The starting design is a 119-residue nanobody modelled against a largely helical face of cytidylate kinase from Methanothrix thermoacetophila. All structures and outcomes described here are computed predictions, with no binding measurements behind them.

Target sequence: MIITISGPPGSGTSTLARGLSEVLGVRWVNSGDLFRRIAAERGLSLKELGRLAEQGPEIDYLIDDAQRSLAKSGSGIFEGRLAGHMLDADLKIMLKTSLSVRASRIAKRENKSIEEALSEARAREECEARRYKMYYNIDINDLSIYDLIIDTGRWDERGTLSIALAAIRALK

Starting design: EVQLVESGGGLVQPGGSLTLSCAASGFTISTFFMAWYRQAPGKKRELVAGISASGYITYMDSVKGRFTISRDNAKNSVYLQMNSLRAEDTAVYYCAALKLEGYRLSEYWGQGTLVTVSS

This is the structural model for those sequences.
Amino acid sequence: MIITISGPPGSGTSTLARGLSEVLGVRWVNSGDLFRRIAAERGLSLKELGRLAEQGPEIDYLIDDAQRSLAKSGSGIFEGRLAGHMLDADLKIMLKTSLSVRASRIAKRENKSIEEALSEARAREECEARRYKMYYNIDINDLSIYDLIIDTGRWDERGTLSIALAAIRALK
Amino acid sequence: EVQLVESGGGLVQPGGSLTLSCAASGFTISTFFMAWYRQAPGKKRELVAGISASGYITYMDSVKGRFTISRDNAKNSVYLQMNSLRAEDTAVYYCAALKLEGYRLSEYWGQGTLVTVSS
């Protein structure tokens, strides 16, 4: 059973993925851990690898191919912005949260003003959308591929987990 | 023994063409990101072109439209067709194979082949 979890930063994807992994007893594969692994193997800081990833798609291609290979080898929860587009999954979950809510969460976490967090989040999302269209010909704003969309501004962490579990248990 | 062996480098005049080849042995390239990097004297090594295991292709901006990367999994080889060569393309060209399998990065490099573009 392959389940994907996608969403913008601050939408709660890691919290949901962890909860599902714990309840279902399956591995959690996230693109951030794969990114950190590449950095460690190359002897680079995360900041240095991030700069390389912005210069071209090499890092993205390595991560996506690794996730695809891991999905072929067994069941799991696959977390990543592109996981739903890249993987053939039994359930594709998208988490959404308004930009203002996500910016507020980011501002508190990173100790910066709301205005700064909003500006940065908007710029990052526009850059990501251009990059994914350029490298993969994917429109990340097209949500039609997802089987389940959960508004994590409406539902708290426990509610989000309960909704996702109900959907998983309803699969044929 | 894992090896990547580049060939096809040489001296060429501006506007000329070369084809670089990279033959892999000791592993199969079909699941690897295969790429050509180059390093000019006194410069950092830079990605020239890459092709993912899934077939996505990238080029550095300065070579787009002039260079073409291809892979032949049956021959376990990767190629770089270089057209309309310029003096700034002068460098040692390296073939590389990268794969993240599970949480282990496999990374293999060739010894390089020199391309010199001059009048």
């Amino acid at each position: 059973m392959i389940i994907t979890i996608s969403g913008p930063p601050g939408s709660g994807t890691s919290t949901l993925a962890r909860g599902l992994s714990e309840v279902l007893g399956v591995r959690w594969v996230n693109s951030g851990d794969l990114f950190r692994r590449i950095a460690a193997e190359r002897g680079l800081s995360l900041k240095e690898l991030g700069r390389l990833a912005e210069q071209g798609p090499e890092i993205d291609y390595l991560i996506d191919d690794a996730q695809r290979s891991l999905a072929k080898s067994g069941s799991g929860i696959f977390e990543g912005r592109l996981a739903g587009h890249m993987l053939d999954a039994d359930l594709k979950i998208m988490l959404k949260t308004s930009l203002s809510v996500r910016a507020s969460r980011i501002a508190k976490r990173e100790n910066k003003s709301i205005e700064e967090a909003l500006s940065e989040a908007r710029a990052r999302e526009e850059c990501e959308a251009r990059r994914y269209k350029m490298y993969y010909n994917i429109d990340i704003n097209d949500l039609s591929i997802y089987d389940l969309i959960i508004d994590t501004g409406r539902w708290d962490e426990r509610g989000t987990l309960s909704i996702a579990l109900a959907a998983i248990r309803a699969l044929k | 023994e894992v090896q990547l062996v580049e060939s096809g480098g040489g001296l060429v005049q501006p506007g000329g063409s070369l084809t670089l080849s990279c033959a892999a042995s000791g592993f199969t390239i079909s699941t690897f990101f295969m790429a050509w990097y180059r390093q000019a004297p006194g410069k950092k090594r830079e990605l020239v072109a890459g092709i993912s295991a899934s077939g996505y292709i990238t080029y550095m901006d300065s070579v787009k439209g002039r260079f073409t990367i291809s892979r032949d999994n049956a021959k376990n080889s990767v190629y770089l067709q270089m057209n309309s060569l310029r003096a700034e393309d002068t460098a040692v060209y390296y073939c590389a194979a990268l794969k993240l399998e599970g949480y282990r990065l496999s990374e293999y490099w060739g010894q390089g082949t020199l391309v010199t573009v001059s009048s």

Numbering is sequential along each chain and follows no antibody scheme. The binder's Phe33 in CDR1 and Ser52, Tyr56 and Thr58 in CDR2 gather around target Tyr61. Binder Ala53 and Ser54 hydrogen-bond to target Asp65, and framework Tyr37 to target Glu58. In CDR3, Leu98, Leu100, Tyr103 and Leu105 cover a target surface that includes Leu34, Ile38, Glu41 and Leu62. Each variant is made from, and compared with, the best design so far, initially this one.

A53Y+K99L replaces an alanine whose backbone bonds to target Asp65 and a lysine that grazes target Leu62. As a result, much of the predicted affinity is lost. No reliable binding mode emerges. A tyrosine may be too large so close to the target helix, although its effect cannot be separated from that of K99L.

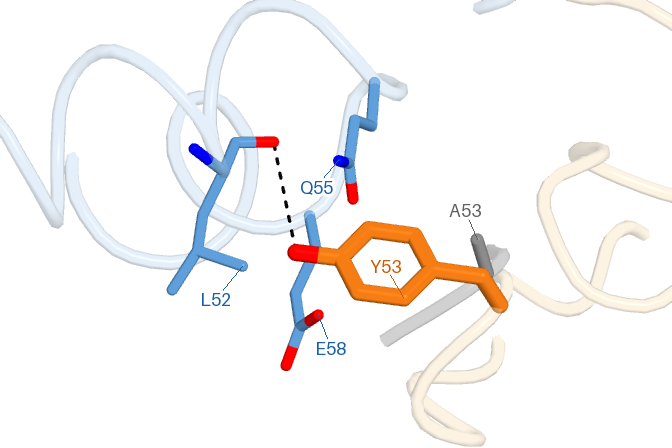
A53Y near target Leu52, Gln55 and Glu58, with the old binder overlaid on the new pose, the old side chain gray, the new one orange and target residues blue. Only one of the repeated predictions is pictured each time, with dashes for its possible hydrogen bonds; the discussion ignores those that don't recur across predictions.

S54N+Y56V changes the serine bonded to target Asp65 and Arg68 and the tyrosine lying against target Tyr61 and Tyr136. On this prediction, the pair would make binding far weaker. The binder cannot be placed with confidence. Valine plausibly lacks the reach of the aromatic ring, and asparagine may not reproduce serine's hydrogen-bond geometry.

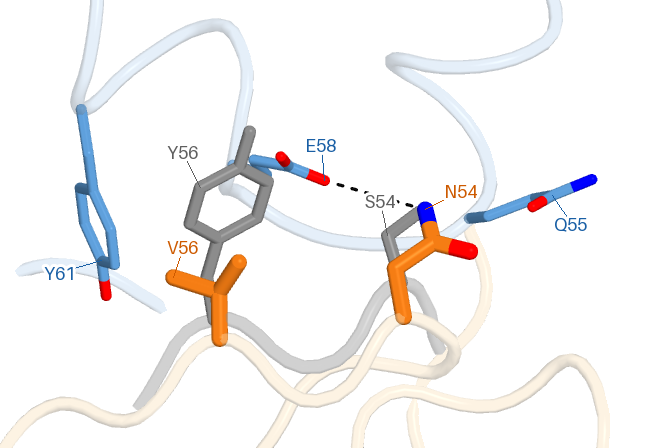
Overlay of S54N+Y56V on the new pose, with target Gln55, Glu58 and Tyr61.

S54G+T58N removes the same serine side chain and alters a threonine resting on target Pro57 and Tyr61. Carrying these mutations, the design is expected to bind about as well as the start, which is retained. Gly54 bonds to target Asp65 through its backbone, and Asn58 keeps the threonine's contacts while adding target Tyr135. This may offset the loss of binder Tyr103's contact with target Leu34 and its backbone bond to target Arg37.

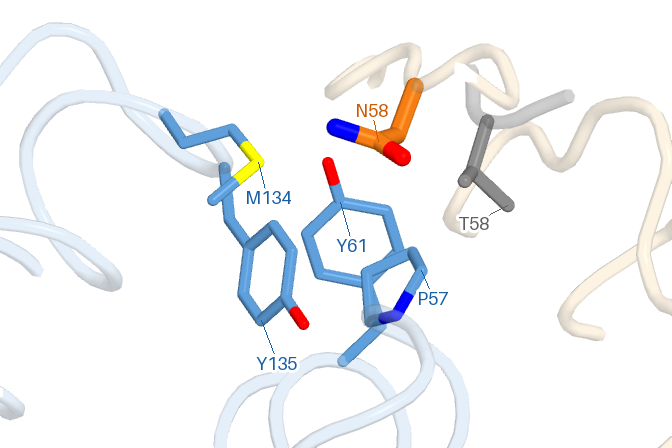
T58N with target Pro57, Tyr61, Met134 and Tyr135.

I57T+L98E alters an isoleucine that only brushes target Tyr61 and a leucine seated on target Leu62. As a result, computed affinity falls sharply. The complex has no well-defined arrangement. A likely cause is the cost of pressing a charged glutamate against a hydrophobic side chain.

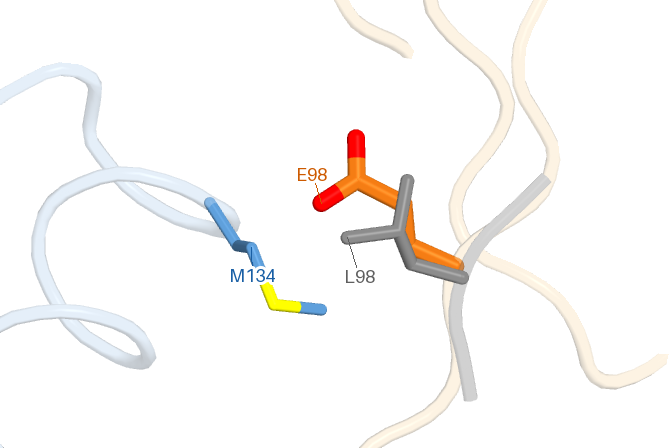
Overlay of L98E on the new pose, with target Met134.

T58L+L105K replaces the threonine on target Pro57 and Tyr61 and the leucine against target Glu41. In the model, these mutations make binding much weaker. No dependable pose results. Lysine might seem a natural partner for glutamate, but this site may instead favor nonpolar contact along the glutamate's carbon chain; T58L could also be responsible.

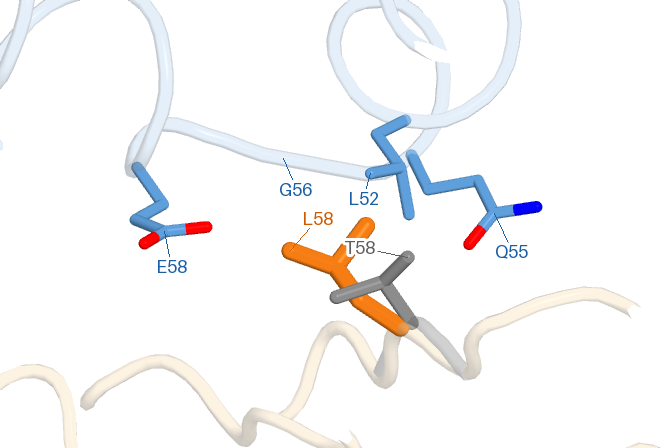
Overlay of T58L on the new pose, with target Leu52, Gln55, Gly56 and Glu58.

Y56W+L100F enlarges the tyrosine beside target Tyr61 and Tyr136 and the leucine nestled among target Leu34, Ile38 and Ala66. With both, the nanobody is predicted to be a weaker binder than the start. It adopts another pose, with Trp56 on target Pro57, Glu58 and Tyr61 and Phe100 on target Cys127 and Arg131. This suggests that at least one original site cannot accept the extra bulk.

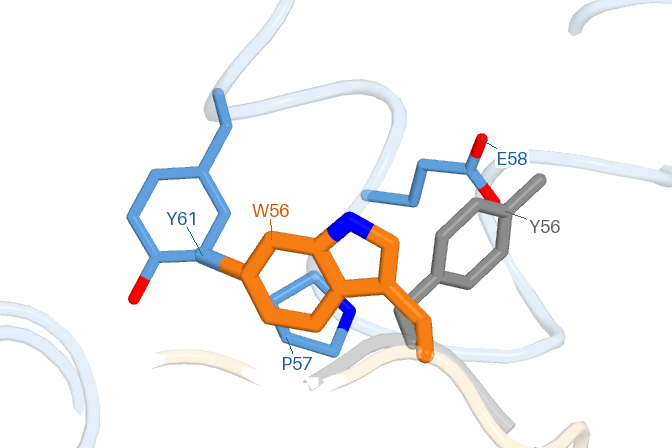
Overlay of Y56W on the new pose, with target Pro57, Glu58 and Tyr61.

A53S+Y56F+L98E changes the residues that meet target Asp65, the Tyr61 and Tyr136 pair, and Leu62, respectively. The result is a loss of predicted affinity. The binder relocates, so that Glu98 forms a salt bridge and a backbone hydrogen bond with target Arg36, while Ser53 and Phe56 make only glancing contacts. The glutamate may favor a charged partner over the original hydrophobic site, and a new salt bridge need not mean a better interface.

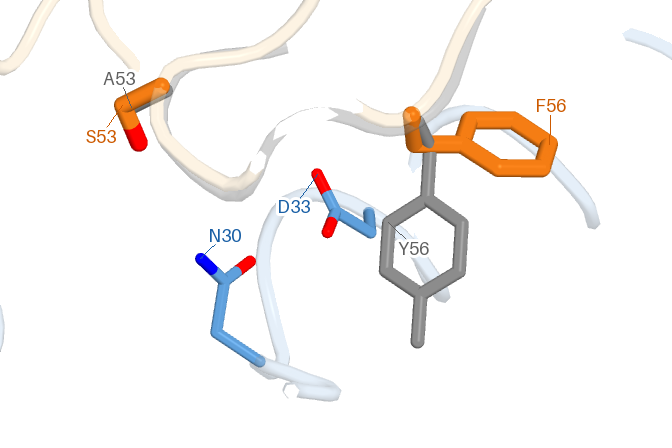
Overlay of A53S+Y56F on the new pose, with target Asn30 and Asp33.

S52R+L98M replaces the serine against target Tyr61 and the leucine on target Leu62. On this prediction, binding would be far stronger, and the variant becomes the best design so far. Arg52 keeps the serine's contact and forms salt bridges with target Asp64 and Asp65, though it lies near the like charge of target Arg68. Binder Ala53 and Ser54 lose their hydrogen bonds, while Tyr56 gains bonds to the backbone of target Met134 and Tyr135. Met98 stays on target Leu62, where its flexible nonpolar chain may fit better. Either mutation could account for the gain.

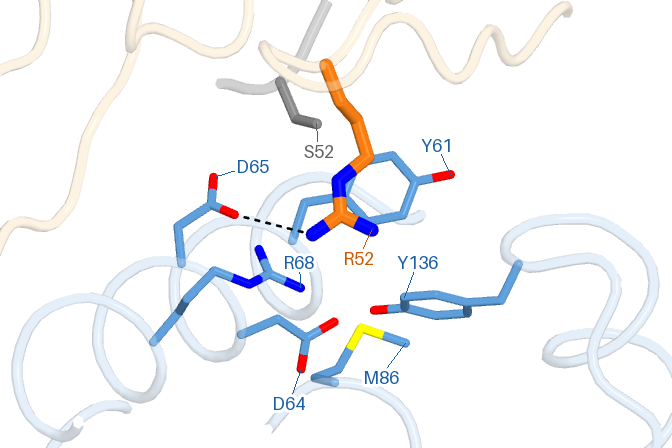
S52R with target Tyr61, Asp64, Asp65, Arg68, Met86 and Tyr136.

On this new background, F33N+Y56W+E107Q changes the phenylalanine on target Glu58 and Tyr61, the tyrosine bonded to the target backbone, and a glutamate paired with target Arg42. Carrying all three, the design is expected to be a far weaker binder. Its placement is uncertain, perhaps because an aromatic contact, a hydroxyl and a charge are removed together.

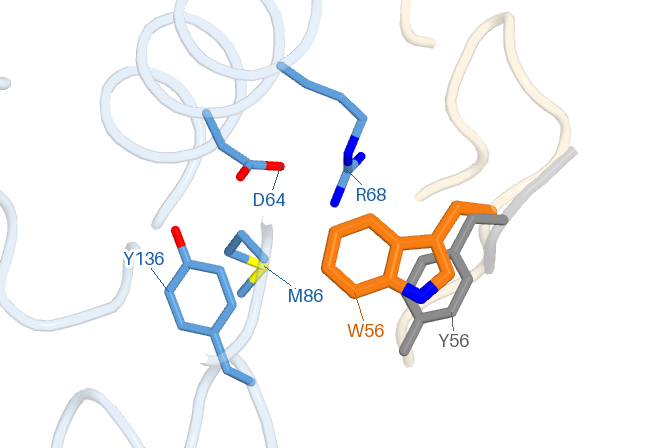
Overlay of Y56W on the new pose, with target Asp64, Arg68, Met86 and Tyr136.

A53G+S54G+Y56F alters two residues now without stable contacts and the tyrosine bonded to the backbone of target Met134, Tyr135 and Asn137. As a result, modelled affinity declines. Phe56 lies against target Tyr135, Tyr136 and Asn137 without those bonds, and binder Arg52 loses its bridge to target Asp64. The missing hydroxyl may explain the decline, as may a loop loosened by glycines.

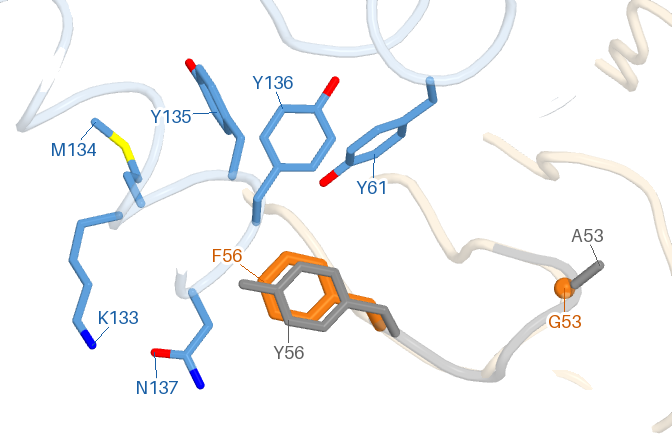
A53G+Y56F with target Tyr61 and Lys133 through Asn137.

Y56F+M98E+E101S changes that tyrosine, the methionine on target Leu62 and a glutamate that skims target Ser69. In this computation, the combination makes binding much weaker. The binder sits elsewhere, with Phe56 on target Trp28, Glu98 bridged to target Arg36 and Ser101 bonded to target Arg124. Glutamate at position 98 again appears incompatible with the original site.

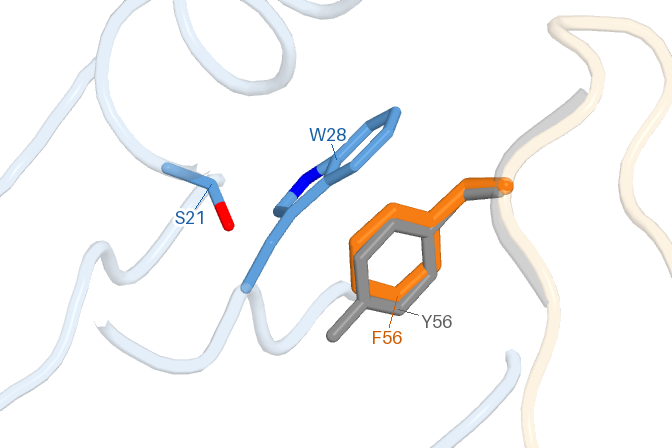
Overlay of Y56F on the new pose, with target Ser21 and Trp28.

R52S+G102D removes the arginine paired with target Asp64 and Asp65 and replaces a glycine whose backbone bonds to target Ser69. With these mutations, predicted binding is about the same, and the best design so far is unchanged. Ser52 touches target Tyr61, Asp102 grazes target Leu70, and binder Ala53 and Ser54 recover their hydrogen bonds as Tyr56 loses those to target Met134 and Tyr135. The two polar networks seem interchangeable, which points to Met98 as the source of the earlier gain without isolating it.

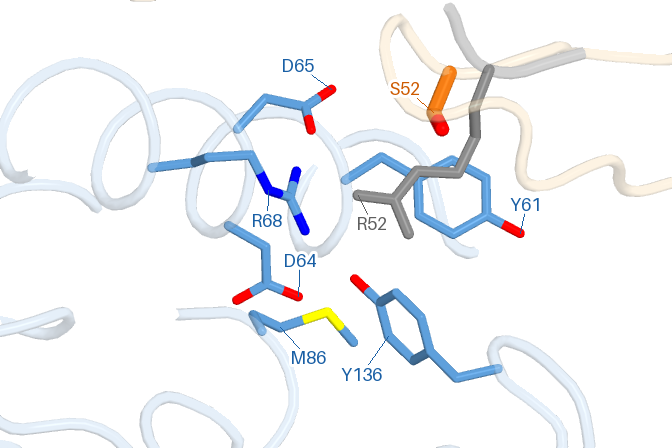
R52S with target Tyr61, Asp64, Asp65, Arg68, Met86 and Tyr136.

T58I+L105K replaces a threonine that now bonds to target Tyr61 and touches Tyr135, and the leucine against target Glu41 and Leu62. As a result, predicted affinity drops steeply. No convincing complex forms. L105K is common to both variants that alter these two positions, but each also puts an aliphatic residue at 58, so the cause remains open.

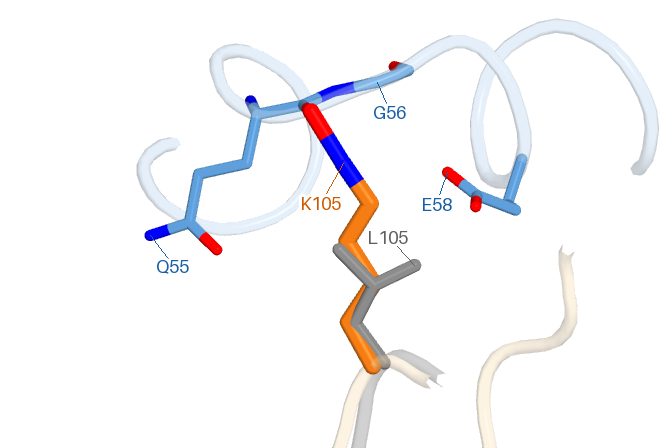
Overlay of L105K on the new pose, with target Gln55, Gly56 and Glu58.

F33I+R52V changes two residues that touch target Tyr61, the arginine also pairing with target Asp64 and Asp65. On this prediction, binding would be far weaker. The binder finds no settled position. Since serine can stand in for Arg52, the lost salt bridges are a less likely cause than the missing ring or a poorly fitting branched valine.

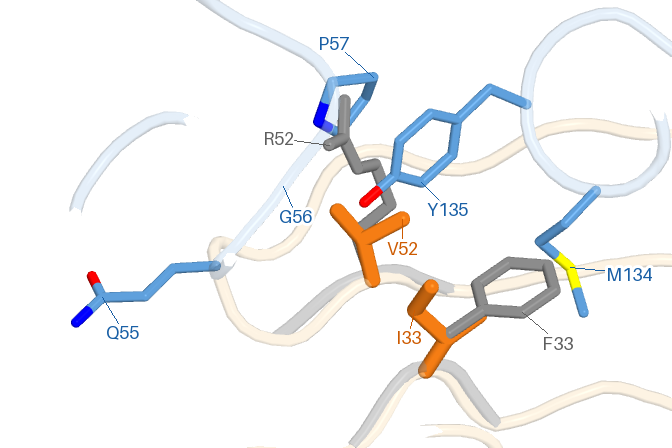
Overlay of F33I+R52V on the new pose, with target Gln55, Gly56, Pro57, Met134 and Tyr135.

I29V+T58Y+G102D alters a CDR1 isoleucine with no stable contact, the threonine bonded to target Tyr61 and the glycine bonded to target Ser69. Carrying these, the nanobody is predicted to be a stronger binder and becomes the best design so far. Tyr58 lies against target Pro57, Tyr61 and Tyr135, and binder Leu105 reaches target Arg42, although some polar contacts lapse. Val29 remains out of steady contact and Asp102 only brushes target Leu70, so ring packing by Tyr58 is the likeliest, though unproven, explanation.

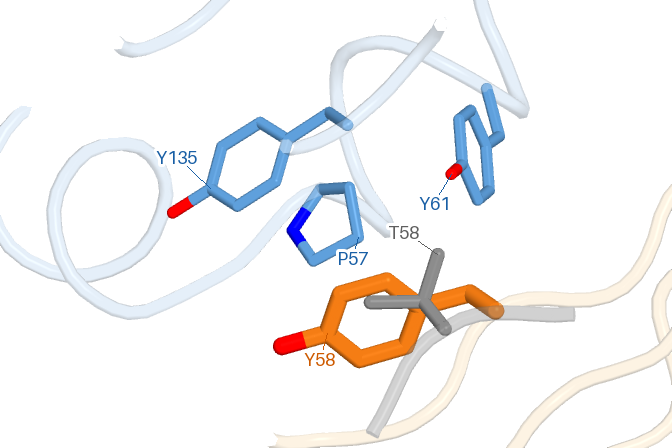
T58Y with target Pro57, Tyr61 and Tyr135.

R52S+E107D shortens the arginine paired with target Asp65 and the glutamate paired with target Arg42. As a result, a little predicted affinity is gained, and both mutations are kept. Asp107 preserves the salt bridge and Ser52 stays on target Tyr61. Binder Ala53 and Ser54 bond to target Asp65 again, Ser54 also to Arg68, while binder Tyr56 loses its bond to target Tyr135. The restored network and relief of repulsion from target Arg68 may help, as may the shorter acid.

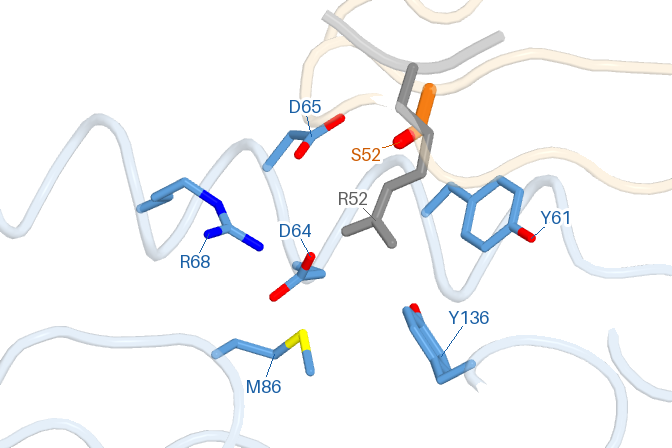
R52S with target Tyr61, Asp64, Asp65, Arg68, Met86 and Tyr136.

This variant is the best overall and differs from the start by I29V+T58Y+L98M+G102D+E107D, with position 52 back at serine. Its interface is confidently modelled, and its predicted binding is far stronger than that of the starting design.

Final design: EVQLVESGGGLVQPGGSLTLSCAASGFTVSTFFMAWYRQAPGKKRELVAGISASGYIYYMDSVKGRFTISRDNAKNSVYLQMNSLRAEDTAVYYCAAMKLEDYRLSDYWGQGTLVTVSS

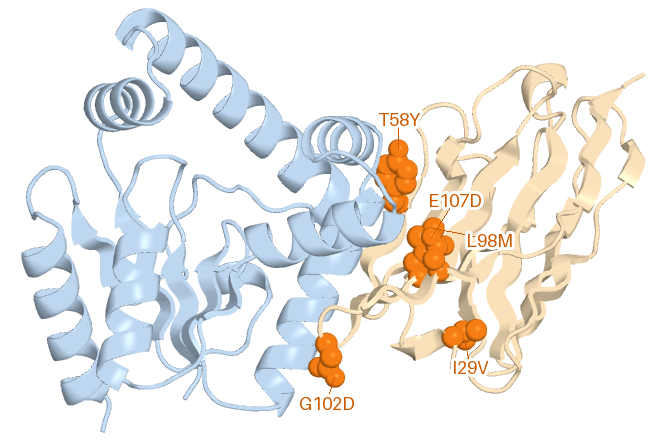
The final complex, with the target pale blue, the binder pale orange and side chains that differ from the start as orange spheres.

The predictions favor a binder that surrounds target Tyr61 with aromatic rings: Phe33, Tyr56 and Tyr58, the last also reaching target Pro57 and Tyr135. Beside them, small residues at binder positions 52 to 54 allow hydrogen bonds to target Asp65 and Arg68, with arginine at 52 a workable alternative, and binder Tyr37 bonds to target Glu58. In CDR3 they favor methionine at 98 on target Leu62, leucine at 100 among target Leu34, Ile38 and Ala66, tyrosine at 103 on target Arg37, leucine at 105 on target Glu41, and an acid at 107 facing target Arg42.

They disfavor glutamate at 98 and replacement of Tyr56, as every variant carrying either fares worse. Loss of the ring at 33, extra bulk at 53 or 100, and lysine at 105 combined with an aliphatic residue at 58 also appear best avoided. Because mutations are always tried in combination, each single-position preference remains an inference.